# Side-chain changes at the interface of a nanobody and a pyrophosphokinase

## The starting design

The starting design is a 119-residue nanobody set against a largely helical surface of 2-amino-4-hydroxy-6-hydroxymethyldihydropteridine pyrophosphokinase from the PVC group. All structures and binding effects are predictions from modelled interfaces, not measurements.

Target sequence: MVTAYIAFGSNLSDRNKNIQDAILLLKTHPKIKVIKTSSIIETEPEGGLKQGKFLNGAVKIETDLSARQLLQALQDVENKLGRERAVKNGPRTIDLDIIFYNDQTINEPDLIIPHPRWSQRSFVKDPIQEICE

Starting nanobody: QVQLQESGGGLVQAGGSLRLSCAASGSSLPFDLMGWYRQAPGKLRELVAAILLRGITAYADSVKGRFTISRDNAKNTVYLQMNSLKAEDTAVYYCNALRSYVPDGEDYWGQGTQVTVSS

Co-folded model of the target and the binder:
Amino acid sequence: MVTAYIAFGSNLSDRNKNIQDAILLLKTHPKIKVIKTSSIIETEPEGGLKQGKFLNGAVKIETDLSARQLLQALQDVENKLGRERAVKNGPRTIDLDIIFYNDQTINEPDLIIPHPRWSQRSFVKDPIQEICE
Amino acid sequence: QVQLQESGGGLVQAGGSLRLSCAASGSSLPFDLMGWYRQAPGKLRELVAAILLRGITAYADSVKGRFTISRDNAKNTVYLQMNSLKAEDTAVYYCNALRSYVPDGEDYWGQGTQVTVSS
Repeated sequence: MVTAYIAFGSNLSDRNKNIQDAILLLKTHPKIKVIKTSSIIETEPEGGLKQGKFLNGAVKIETDLSARQLLQALQDVENKLGRERAVKNGPRTIDLDIIFYNDQTINEPDLIIPHPRWSQRSFVKDPIQEICE
Repeated sequence: QVQLQESGGGLVQAGGSLRLSCAASGSSLPFDLMGWYRQAPGKLRELVAAILLRGITAYADSVKGRFTISRDNAKNTVYLQMNSLKAEDTAVYYCNALRSYVPDGEDYWGQGTQVTVSS
């Protein structure tokens, strides 16, 4: 069993329902146990663009998956939520990022842990600090 | 107060079909997630299929293409159509319903229904 921290964000459609459904789908995975969820916070989009505000938070999990397998499981959830919307090939409704995977450092082209910008982003850092030991 | 009642289990020959039903009572609101898990003797309980309120589904790899989950939100009921049954599908099947995504939120289970597939 490995402890991992997943950041989530949504700024399309029903943001709360996207987050709820994402975490519910994670709970269906036989090798993932959801341990703790942060408060959800609302943040402004960066760059002053005209788009909806983000809802952000984090979830603490325990898992028997490797980091690569966990990445695939998160991508499957993102695809289900994006693929099941009205628009094929439309933008994803939910982002799920691995922030920490135990105390390990992983540096592969498509898998970097700890996430390289986690400490620069309060909408990632603050939710994780809320739910970490 | 919330209770889940499974039905439709039984004995079936390999290649056959069964339809499981699970009705939830004690709540007028639909659940955000409903699903089916199974447990064979000496094995851990495993996901079979789950369905979100808006109809998004998840399936175990071992049942994809053979099993179909559906739900009737007005009846607070989830169904599992099981086709092309195999001996390895033999297990107790449990209905599950979740109202909240938080870890210690309300998580309801049925008492289980036996499915036995003879070869």

Residues are numbered sequentially along each chain, without an antibody scheme. In CDR2, L52 rests on target D21, L24 and L25, R54 forms a salt bridge with target D21, and I56 meets target L81 and E84. In CDR1, D32 hydrogen-bonds to target Q20, while L33 touches target L24 and T28. CDR3 places L98 against target L24 and spreads Y101 across target Q20, I23, L24 and T37.

Each variant is made from, and compared with, the best design so far, called the working design.

## R54Y, L98I and Y101G

Upon these changes, the complex is predicted to form far less readily. Y54 still touches target K17 but loses arginine's salt bridge to D21 and hydrogen bond to N18. G101 gives up the tyrosine's packing, whereas I98 stays on target L24. Either loss could explain the decline, and the starting design is kept.

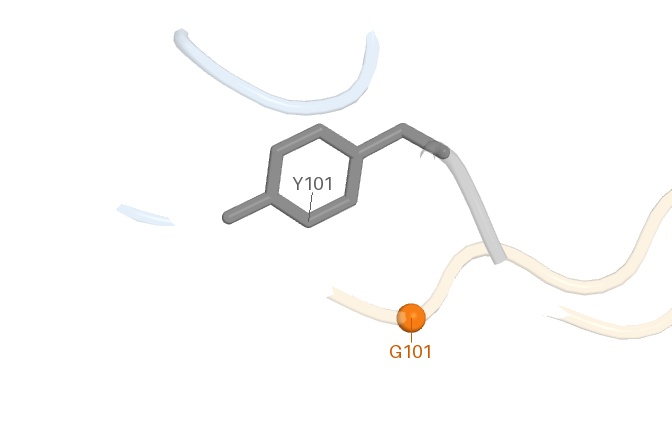
Y101G, with the old binder laid onto the new pose (old residue gray, new orange); target residues, otherwise blue, are too distant to be drawn. Here and below, any dashes link polar atoms that lie close in one sampled model; only those that persist from model to model count as bonds in the text.

## Y101L, V102L and P103I

Once these changes are introduced, the modelled interaction weakens, so they are dropped. L101 keeps target I23 and L24 and adds K27, but leaves Q20 and T37. L102 trades a backbone hydrogen bond to target K27 for contact with Q20, and I103 loses proline's hold on target V34 and I35. The loop probably fits less well overall.

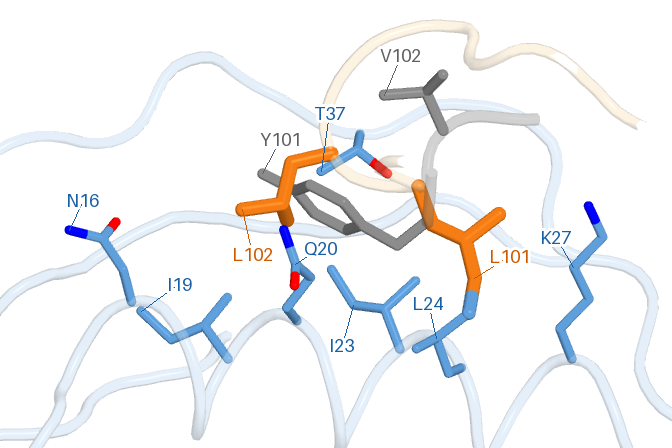
Y101L and V102L near target Q20, I23, L24 and K27.

## I56T, S100A and V102L

With this variant, binding is expected to stay about level with the working design, which is retained. T56 meets target K80 in place of L81 and E84, A100 remains marginal, and L102 loses the backbone hydrogen bond to target K27. The contacts do not explain why these losses cost so little.

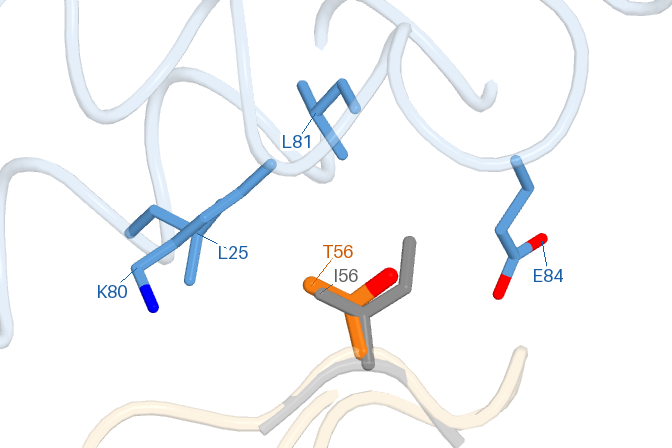
I56T near target L25, K80, L81 and E84.

## I56S, S100W and V102D

Should these changes be adopted, the target is predicted to be held far more weakly, so they are set aside. The pose shifts: W100 occupies target Q20, I23 and T37, while binder Y101 loses most of its packing, suggesting competition between the rings. S56 only grazes the target, and D102 finds no stable partner.

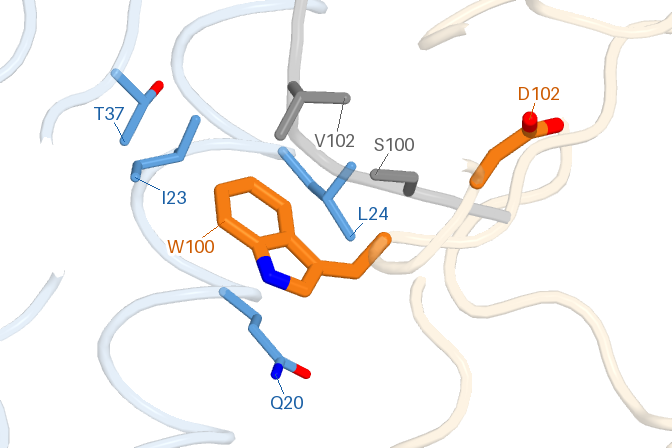
S100W and V102D near target Q20, I23, L24 and T37.

## A50L, L52N and A58L

Upon these changes, the complex is computed to form far less readily, and none is kept. The binder cannot be placed reliably, so any explanation is tentative. Polar asparagine may suit target L24 and L25 poorly, and leucines may crowd the space near target T28 where the alanines sat.

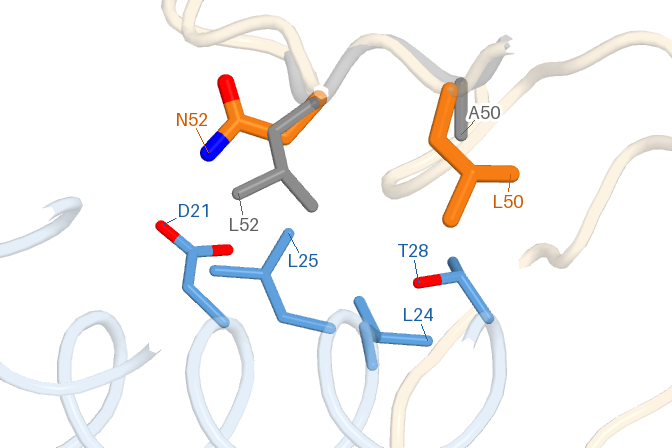
L52N and A50L, laid onto the earlier design's pose, near target D21, L24, L25 and T28.

## A58V

Once A58V is introduced, the predicted interaction strengthens. Alanine only brushes target L25, T28 and K80, whereas valine sits against K80, as binder I56 now does too. The added methyl groups plausibly fill space beside the lysine's hydrocarbon stem, outweighing a lost contact between binder L33 and target T28. A58V enters the working design.

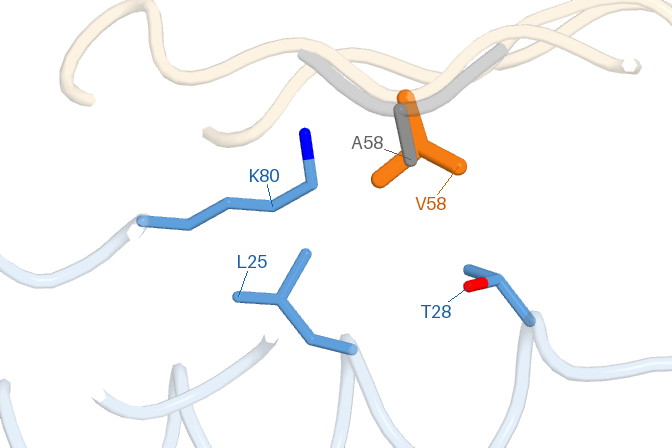
A58V near target L25, T28 and K80.

## I56V, Y101H and V102L

With this variant, binding is expected to increase relative to the working design. H101 surrenders the tyrosine's broad contact, but L102 settles on target I19, Q20 and I40, and binder S100 gains a backbone hydrogen bond to target Q20. V56 keeps target K80. Leucine suits the two isoleucines, yet earlier V102L variants did not reach them, so the fit probably depends on its neighbours. All three changes are carried forward.

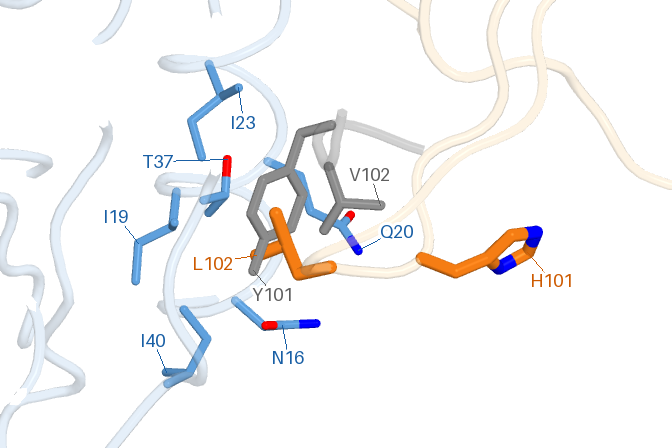
V102L and Y101H, with the old binder laid onto the new pose, near target I19, Q20, I23 and I40.

## L52F, R54W and V56E

Should these changes be adopted, the modelled hold on the target becomes far weaker, and they are discarded. No dependable pose emerges. Tryptophan cannot reproduce arginine's salt bridge to target D21, phenylalanine may be too bulky beside target L24 and L25, and glutamate may be repelled by target E84.

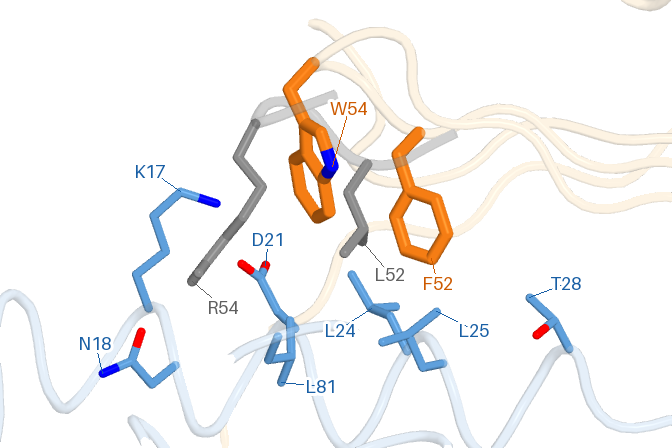
L52F and R54W near target N18, D21, L24 and L25.

## L52N, R54E and L98V

Upon these changes, the complex is predicted to form far less readily, leaving the working design in place. The binder's position is again uncertain. E54 would put a negative charge beside target D21, while N52 and V98 would offer less nonpolar surface to target L24, but these effects cannot be separated here.

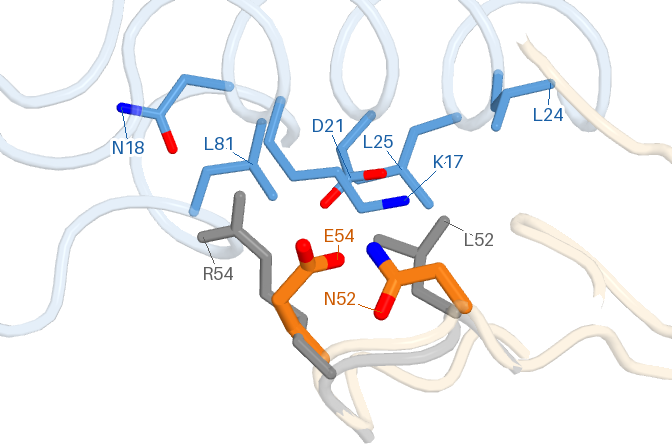
L52N and R54E, laid onto the earlier design's pose, near target N18, D21, L24 and L25.

## L33N, L52Y and S100N

Once these changes are introduced, the computed interaction weakens sharply, and they are rejected. There is no trustworthy pose to inspect. Both replaced leucines lay against target L24, so a polar amide and a larger phenol may disrupt that hydrophobic cluster. N100 could also disturb the contact with target Q20.

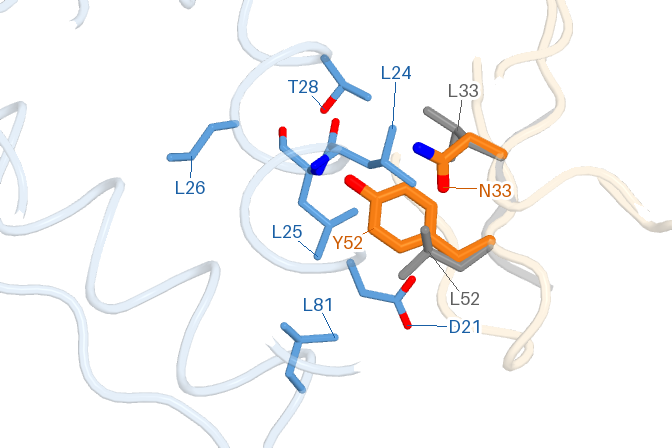
L52Y and L33N, laid onto the earlier design's pose, near target D21, L24, L25 and T28.

## V56I, S100H and L102N

With this variant, binding is expected to decrease, so the working design stands. N102 leaves target I19, Q20 and I40, H100 lacks serine's backbone hydrogen bond, and binder P103 loses target T37. I56 adds target L81, apparently too little to offset the loosened CDR3.

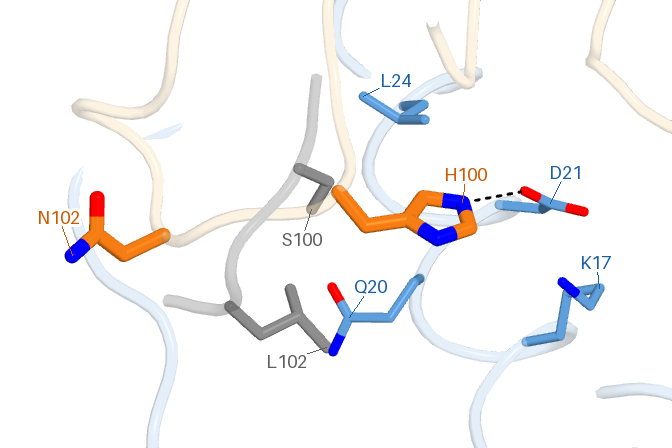
L102N and S100H, with the old binder laid onto the new pose, near target K17, Q20, D21 and L24.

## D32P

Should D32P be adopted, the target is predicted to be held about equally tightly. Proline forfeits the salt bridge that D32 makes with target K17 in the working design, and CDR3 loses contacts at target I19 and Q20. New ones from binder L98 and S100 to target K27 may compensate. D32 is retained.

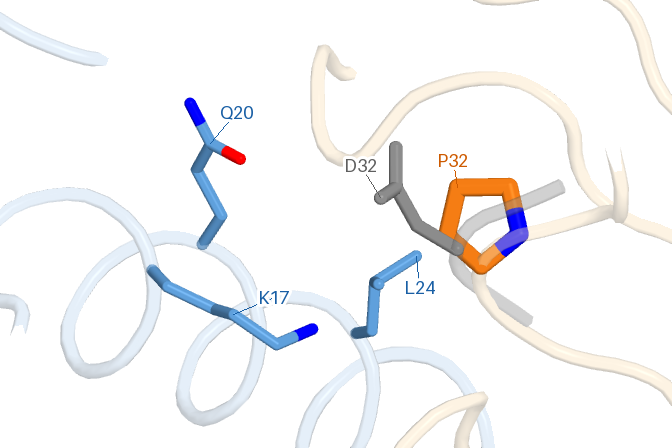
D32P near target K17, Q20 and L24.

## L53I, L98I and G105F

Upon these changes, the modelled complex forms more readily. Where glycine made no lasting contact, F105 lies across target I23, L24 and K27, partly covering the surface once occupied by binder Y101. I98 keeps target L24, I53 has no steady partner, and binder D32 gains a hydrogen bond to target Q20. The ring is a plausible contributor, although no variant isolates it. All three changes join the working design.

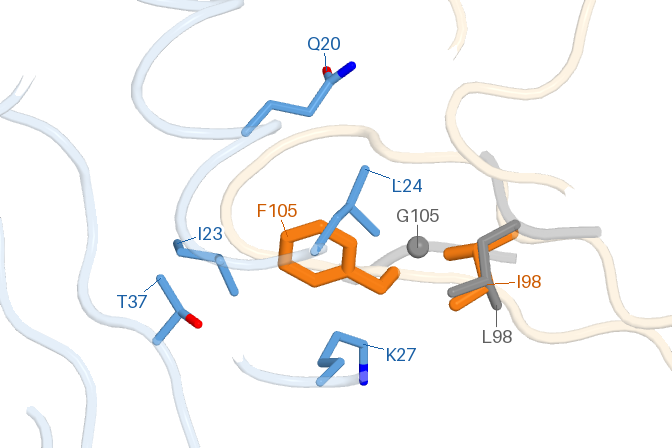
G105F and L98I near target I23, L24 and K27.

## I98V

Once I98V is introduced, the predicted interaction persists essentially unaltered. Valine still reaches target L24, suggesting that isoleucine's extra carbon adds little. I98 stays.

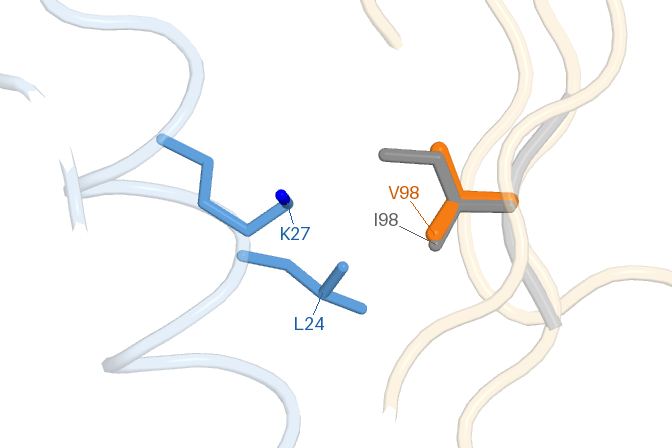
I98V near target L24 and K27.

## V56T

With V56T, binding is expected to stay roughly level with the working design. Threonine, similar in shape but more polar, keeps target K80 while losing L25 and E84, so those two contacts seem dispensable here. V56 is kept.

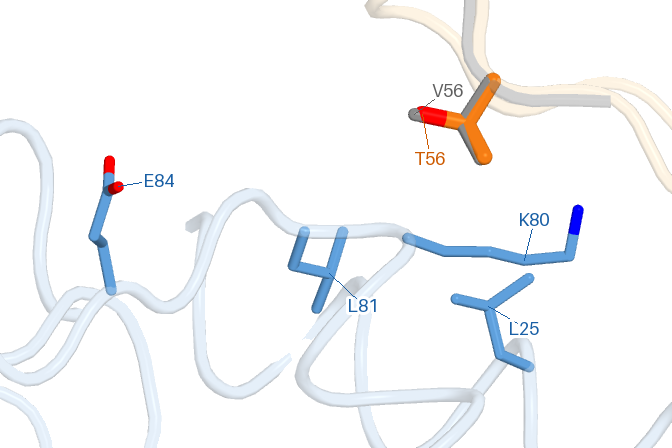
V56T near target L25, K80, L81 and E84.

## L52I

Should L52I be adopted, the computed hold on the target is about as tight. Isoleucine retains target D21 but loses L24 and L25, while binder R54 exchanges packing against target K17 for L81. Leucine's exact contacts therefore appear replaceable when size and hydrophobicity are preserved. L52 remains.

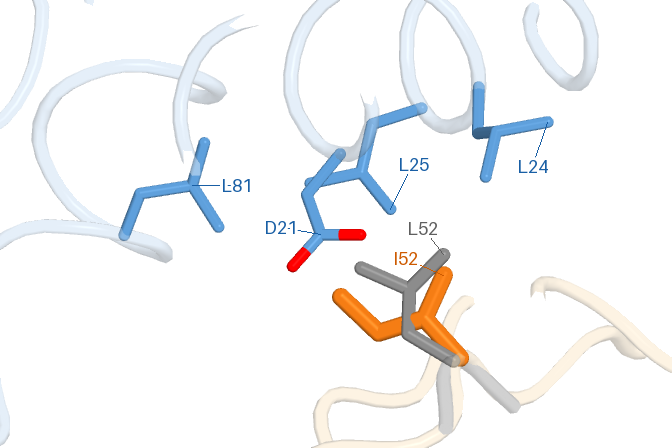
L52I near target D21, L24, L25 and L81.

## The final design and what the target favors

The best design overall carries L53I, I56V, A58V, L98I, Y101H, V102L and G105F. It is predicted to bind far better than the start, with a confidently modelled interface.

Final nanobody: QVQLQESGGGLVQAGGSLRLSCAASGSSLPFDLMGWYRQAPGKLRELVAAILIRGVTVYADSVKGRFTISRDNAKNTVYLQMNSLKAEDTAVYYCNAIRSHLPDFEDYWGQGTQVTVSS

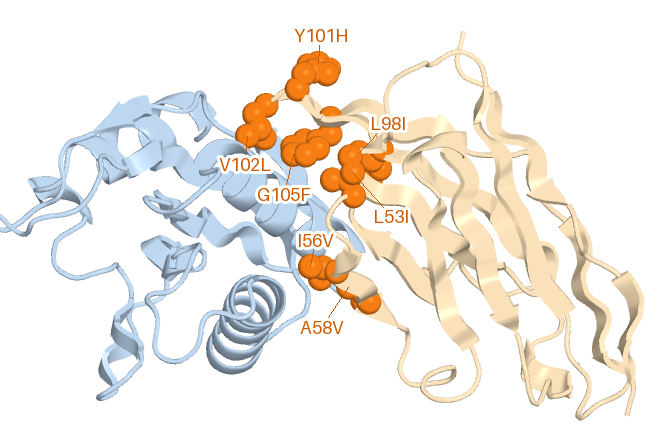
The final complex, with the target pale blue, the binder pale orange and side chains that differ from the start as orange spheres.

The predictions favor nonpolar cover along the target helix bearing I19, I23, L24 and L25, supplied by binder L33, L52, I98, L102 and F105. Position 52 accepts leucine or isoleucine, and 98 isoleucine or valine. Polar anchors accompany this packing: binder R54 pairs with target D21 and N18, and binder D32 and S100 with target Q20, although proline is tolerated at 32. Beside target K80, valine at 58 is the only gain traced to a single change, while 56 accepts valine or threonine.

The predictions disfavor variants with asparagine or an aromatic ring at 52, an aromatic or acidic residue at 54, asparagine or aspartate at 102, or a bulky residue at 100. Because these changes came in combinations, each caution is an inference. The favored binder keeps its arginine against target D21 and covers the neighbouring hydrophobic surface without crowding it.